Substitutions in a nanobody designed against an aldehyde-activating protein

The starting design was a 119-residue nanobody (VHH), modelled with all three of its binding loops, or CDRs, against an aldehyde-activating protein from Gammaproteobacteria. All structures and binding changes here were computed, not measured.

Target sequence: MNYSSTCSCGKVAIKISLPKNIEEYEPRACDCDFCMARSLSYLSDSNGQLKVYHSSELEPFKQGSEQASFWQCSSCHDLVVVTCEIDNHTKGAINARMFEKQYNLKPAVSVSPKTLAPEEKLNRWNTVWLKVEFCD

Starting nanobody: EVQLLESGGGLVQPGGSLRLSCAASGRTFGLALMAWFRQAPGKERELVSEIFRDGRAFYADSVKGRFTISRDNSKNTLYLQMNSLKPEDTAVYYCNALSARRGQRDLYWGQGTLVTVSS

Predicted starting complex, target first:
Amino acid sequence: MNYSSTCSCGKVAIKISLPKNIEEYEPRACDCDFCMARSLSYLSDSNGQLKVYHSSELEPFKQGSEQASFWQCSSCHDLVVVTCEIDNHTKGAINARMFEKQYNLKPAVSVSPKTLAPEEKLNRWNTVWLKVEFCD
Amino acid sequence: EVQLLESGGGLVQPGGSLRLSCAASGRTFGLALMAWFRQAPGKERELVSEIFRDGRAFYADSVKGRFTISRDNSKNTLYLQMNSLKPEDTAVYYCNALSARRGQRDLYWGQGTLVTVSS
């Protein structure tokens, strides 16, 4: 199943392929200070794929343990996707708010990745995150 | 806000063609994604085709090669050229738009236009 959206200024476009209906997912809300302060929650599926168009309009930054990159639109500052590199592949999770106007998403569930060792975090992300392709 | 008005629906025989139009009016600056959805009697609404402002288009498998989506950004008008029509294409066709401006996204729907494909 394929779903499409843009950032709030329209410069960055995304298309996600999911094996289930997007409304069946429970977005995951990280309980770290950064994510809680911004009310961030994420969607992913290891059998899904995310394509990010006009990715040159995104700027990356690091937070916390600096294992993942956070990608925000350089114009509107929407957080679009969080990624990490695993074995020369980009894996990631999309900000669930990208779809909030188009779909009735389930309430987010709280998760605590900060309690995991760095290696355990990478293993979890590899098993739950999307394949990500940045397209220009 | 934005108003979407569909036109071009009607009765056509199998193998025929129709061209749907959707005129957007109001505050139409920033229509980042436009789409056609359809709903057949007794079925859920489904995505037919979508097109981004840059012209990148996508199609449902059931219509690939038969339907062509396009948009004229200067006229704020969305089109769907429907060729080789089949009875299973019979549905109400809805125009849909996602605006993205000033850090805000809003979703708009048209009222729909009926397409009937019948021998």

Numbering runs sequentially along each chain and follows no antibody scheme. In CDR1, Ala32 and Leu33 rested on target Thr6 and Ser4. CDR2 lay across the target's strands, with Phe52, Arg56 and Phe58 covering target Thr6, Ala13, Lys15 and Tyr53. CDR3 reached target Ser8, Arg97, Met98 and Gln102.

The first step was Arg56Met, in CDR2, and the prediction was that it strengthened binding. Both side chains lay against target Tyr53, but methionine may suit the ring better because it offers a flexible, nonpolar surface with no charge. Elsewhere, binder Arg105 traded its packing on target Ser8 for a hydrogen bond, gained a salt bridge to Asp78 and left Met98, so the benefit need not have been local. This variant became the current lead.

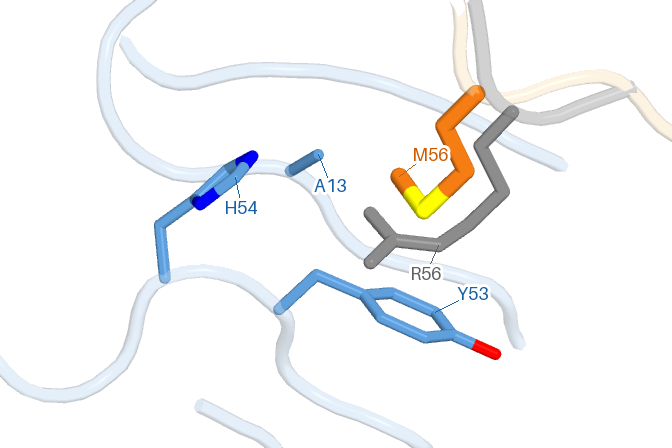
Arg56Met, with the old side chain in gray, the new one in orange, and target Ala13, Tyr53 and His54 in blue. Only one of the repeated predictions is pictured each time, with dashes for its possible hydrogen bonds; the text counts only contacts that most of the models share.

The Leu107Tyr variant, altered in CDR3, showed essentially unchanged predicted binding. Tyrosine leaned on target Gln102 as leucine had. Binder Leu98 and Arg105 picked up contacts with target Ser5, and Arg105 exchanged its hydrogen bond to target Ser8 for one to the Met98 backbone, with no evident net benefit. The current lead kept leucine.

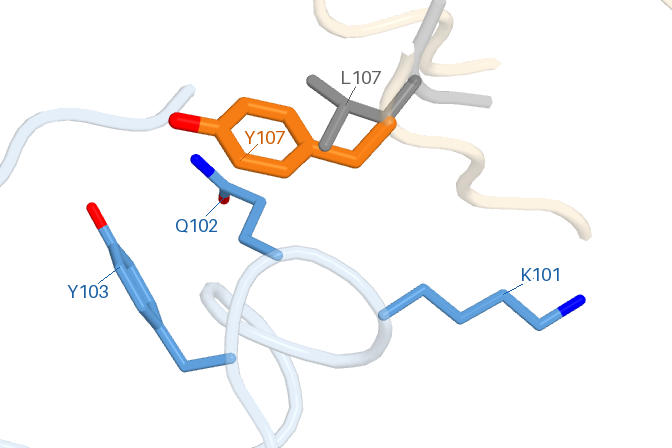
Leu107Tyr beside target Lys101, Gln102 and Tyr103.

Phe52Leu, in CDR2, was predicted to impair binding severely. The phenylalanine had covered target Thr6 and Ala13, and with leucine the nanobody could not be placed reliably. Such small target side chains may need a broad, flat ring over them. Phe52 stayed.

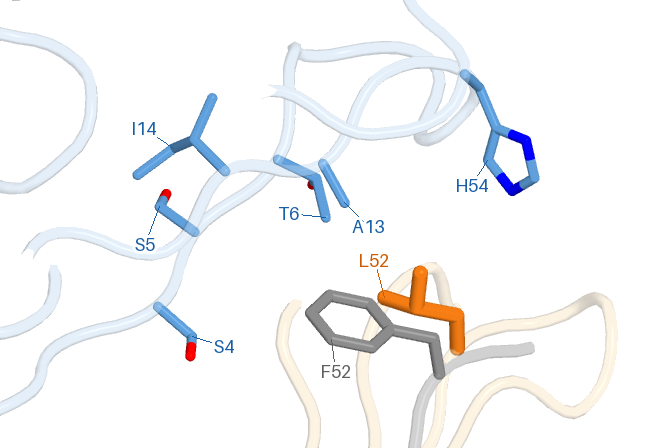
Phe52Leu near target Ser4, Thr6, Ala13 and His54.

For Met56Val, the computed change in binding was a large decrease. No dependable bound arrangement emerged. Arginine and methionine had both reached target Tyr53, which suggests that short, branched valine lacked the necessary length. Met56 was retained.

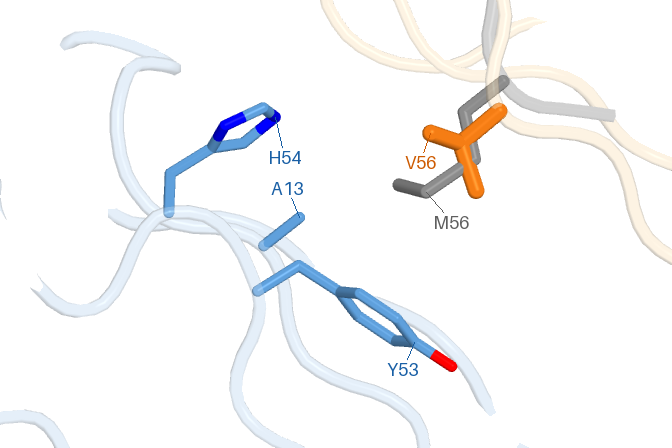
Met56Val with target Ala13, Tyr53 and His54.

Modelled engagement of the target by the Phe58Leu variant waned sharply. This CDR2 ring had rested against target Lys15 and Tyr53, and its replacement left no convincing complex. Leucine is also hydrophobic, so shape or aromatic character probably mattered too. The substitution was dropped.

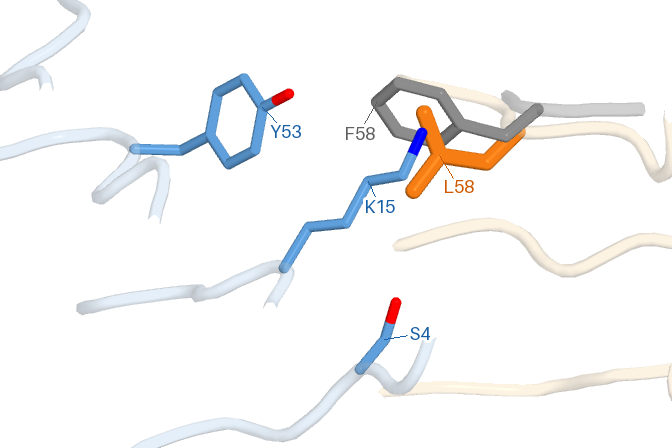
Phe58Leu facing target Ser4, Lys15 and Tyr53.

The next step, Ala32Asn in CDR1, was expected to strengthen binding. Alanine had simply touched target Thr6. Asparagine kept that contact, reached Gly10, and hydrogen-bonded to Thr6 and the backbone of Cys7 and Ser8. An amide can both donate and accept hydrogen bonds, which plausibly suited this target loop. Binder Arg101 and Arg105 lost their hydrogen bonds to target Ser8, while Arg105 gained contacts with target Ser5 and Met98. Asn32 joined Met56 in the current lead.

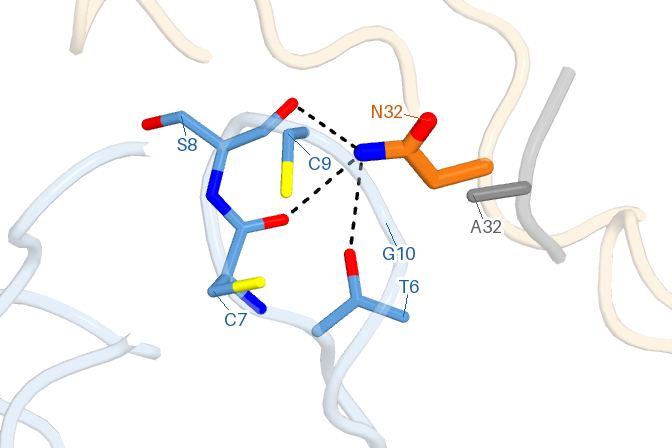
Ala32Asn along the target stretch from Thr6 to Gly10.

Made again on this background, the Leu107Tyr variant showed better predicted binding. Either residue sat against target Gln102, and binder Arg105 lost contacts with target Arg97, Glu100 and Lys101, so the contacts did not explain the gain. The same substitution had been neutral before Asn32 arrived, a reminder that an effect can depend on the surrounding sequence. Tyr107 was carried forward.

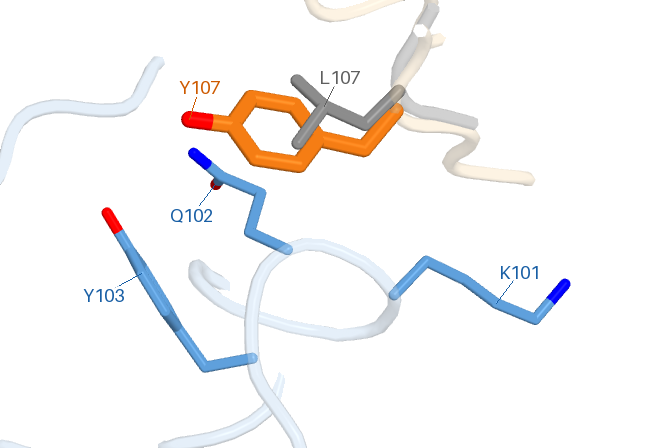
Leu107Tyr with target Lys101, Gln102 and Tyr103.

Phe52Asn greatly impaired binding in the prediction, and no trustworthy placement was found. A small polar amide was presumably a poor cover for target Thr6 and Ala13. Together with the leucine result, this pointed to a need for the ring, which the current lead kept.

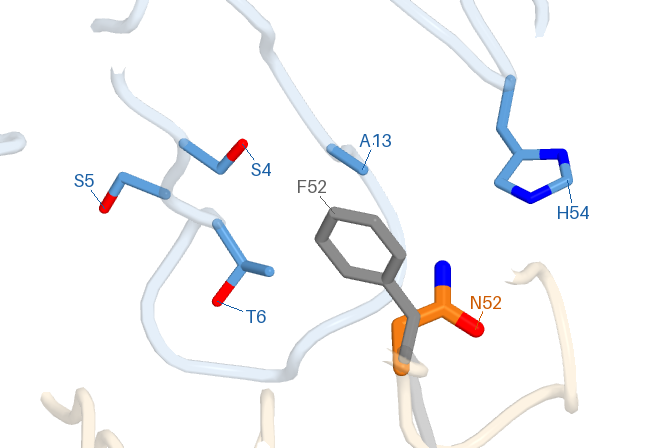
Phe52Asn, with the variant laid onto the earlier design's pose, near target Thr6, Ala13 and His54.

With Tyr107Ser, the calculated change in binding was a decrease. Serine still touched target Gln102, and binder Arg105 regained its hydrogen bond to the backbone of target Arg97. The smaller side chain may have offered less packing surface, although the mixed results for leucine versus tyrosine caution against relying on size alone. Tyr107 remained.

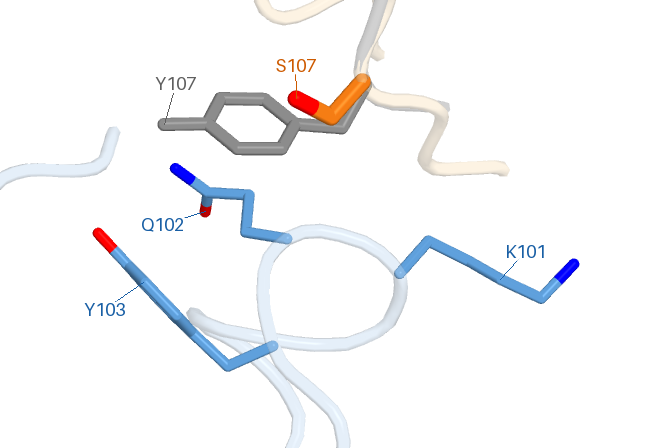
Tyr107Ser next to target Lys101, Gln102 and Tyr103.

Predicted engagement by the Asn32Ser variant fell steeply. Serine preserved the packing and hydrogen bond with target Thr6 but reached neither Gly10 nor the backbone of Cys7 and Ser8. Alanine had lacked those contacts too, so asparagine's advantage probably lay in its reach into the loop. The current lead stood.

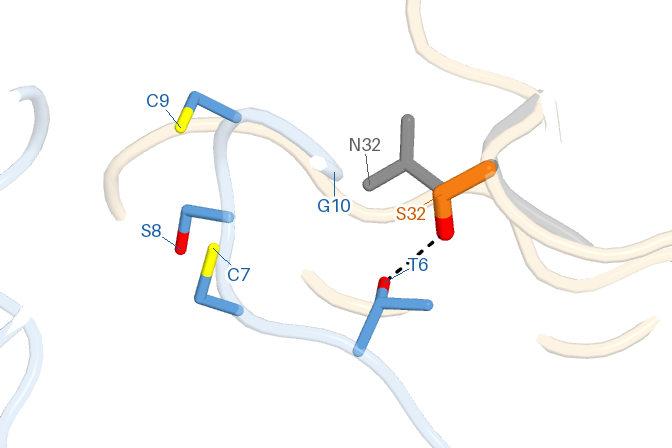
Asn32Ser beside target Thr6, Cys7, Ser8 and Gly10.

The forecast for Phe58Tyr was that it weakened binding greatly. Tyrosine adds only a hydroxyl, yet the complex could no longer be modelled with confidence. The site by target Lys15 and Tyr53 may have had no room or partner for that polar group. Phenylalanine was kept.

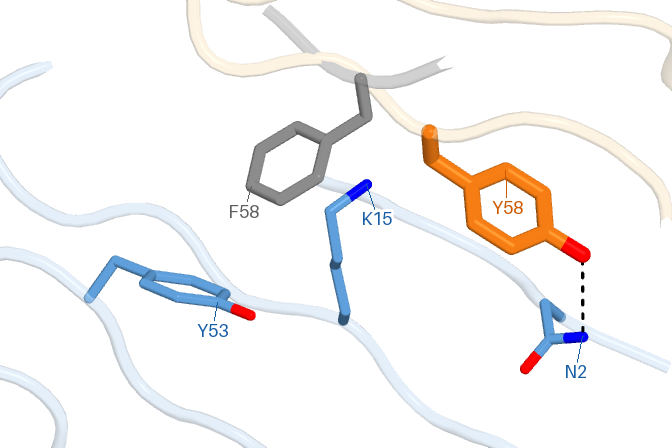
Phe58Tyr near target Asn2, Lys15 and Tyr53.

The Arg101Asn variant, changed in CDR3, showed about the same computed binding. By this step arginine only grazed target Ser8, and asparagine did likewise, so neither seemed to contribute much. The current lead retained Arg101.

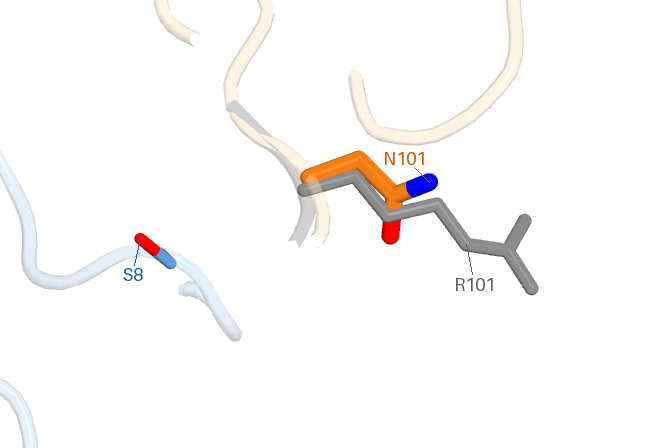
Arg101Asn beside target Ser8.

Phe58Met was predicted to impair binding heavily, and it yielded no credible docking. Methionine had served well at binder position 56, but here its flexible chain apparently could not replace a rigid ring against target Lys15 and Tyr53. It was not adopted.

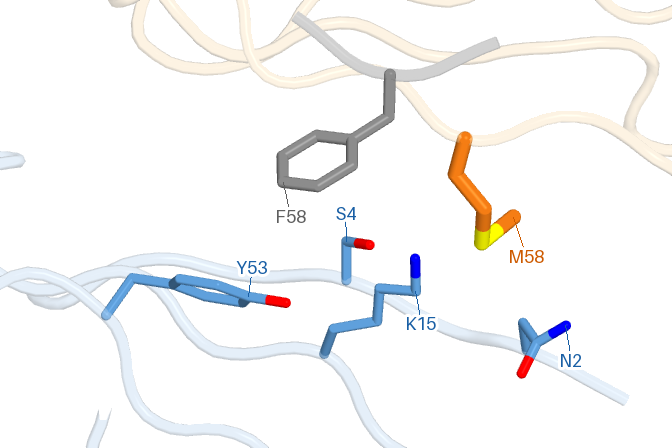
Phe58Met with target Asn2, Ser4, Lys15 and Tyr53.

For Arg105Ser, in CDR3, the modelled effect on binding was a decrease. Arginine had formed a salt bridge with target Asp78, hydrogen-bonded to Ser5 and the backbone of Thr6 and Met98, and lain against Met98. Serine made no lasting contact, presumably because it lacked both length and charge. Binder Asn32 also lost its hydrogen bond to the backbone of target Cys7. Arg105 stayed.

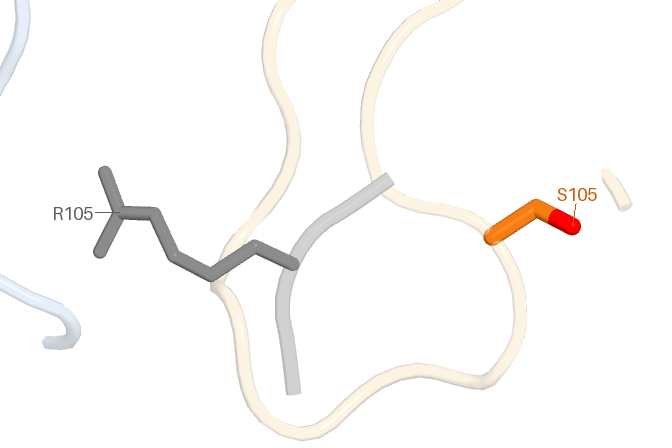
Arg105Ser, with the old binder laid onto the new pose and no target residue close enough to draw.

Computed engagement by the Phe58His variant dropped sharply. Histidine still met target Tyr53 but not Lys15, and binder Glu50 lost its salt bridge to that lysine. Binder Arg105 gained a hydrogen bond to the backbone of target Arg97, evidently without compensating. The larger, nonpolar phenylalanine may have helped hold the lysine in place, and it remained in the current lead.

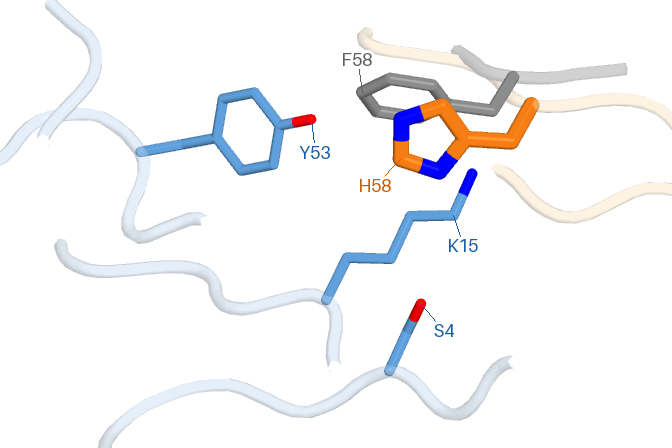
Phe58His facing target Ser4, Lys15 and Tyr53.

Ala100Arg, in CDR3, was expected to weaken binding drastically. Alanine had been tucked against target Ser8, whereas the arginine variant had no well-supported position on the target. Crowding against the loop was a plausible cause, though the added charge could also have mattered. Ala100 was kept.

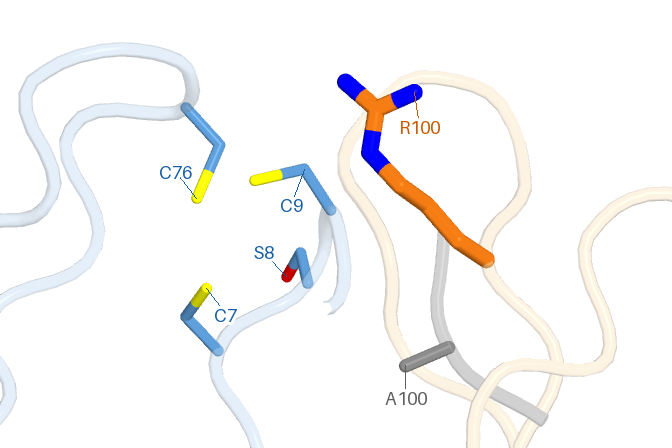
Ala100Arg near target Cys7, Ser8, Cys9 and Cys76.

The best design overall combined Ala32Asn, Arg56Met and Leu107Tyr. Its interface was modelled with confidence, and its predicted binding was far better than that of the starting design.

Final nanobody: EVQLLESGGGLVQPGGSLRLSCAASGRTFGLNLMAWFRQAPGKERELVSEIFRDGMAFYADSVKGRFTISRDNSKNTLYLQMNSLKPEDTAVYYCNALSARRGQRDYYWGQGTLVTVSS

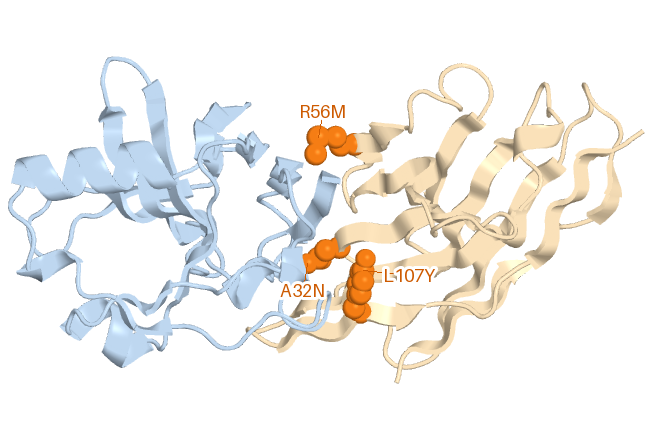
The whole final complex, with the target in pale blue, the binder in pale orange and the side chains that differ from the start as orange spheres.

Against this target, the predictions favored phenylalanine at binder position 52, over target Thr6 and Ala13, and at binder position 58, against target Lys15 and Tyr53. Binder position 56 did best with methionine, long and uncharged, beside the same tyrosine. Polar contacts worked best from side chains with enough reach: binder Asn32 to the backbone of target Cys7 and Ser8, and binder Arg105 to target Asp78. Tyrosine at binder position 107, against target Gln102, helped once Asn32 was present, while position 101 tolerated asparagine. Binder Glu50 and Asp54 paired with target Lys15 and His54 but were never varied. The predictions argued against shortening the final side chains at binder positions 32, 56, 105 and 107, putting a bulky, charged residue in place of Ala100, or replacing either phenylalanine, even with something as similar as tyrosine at position 58.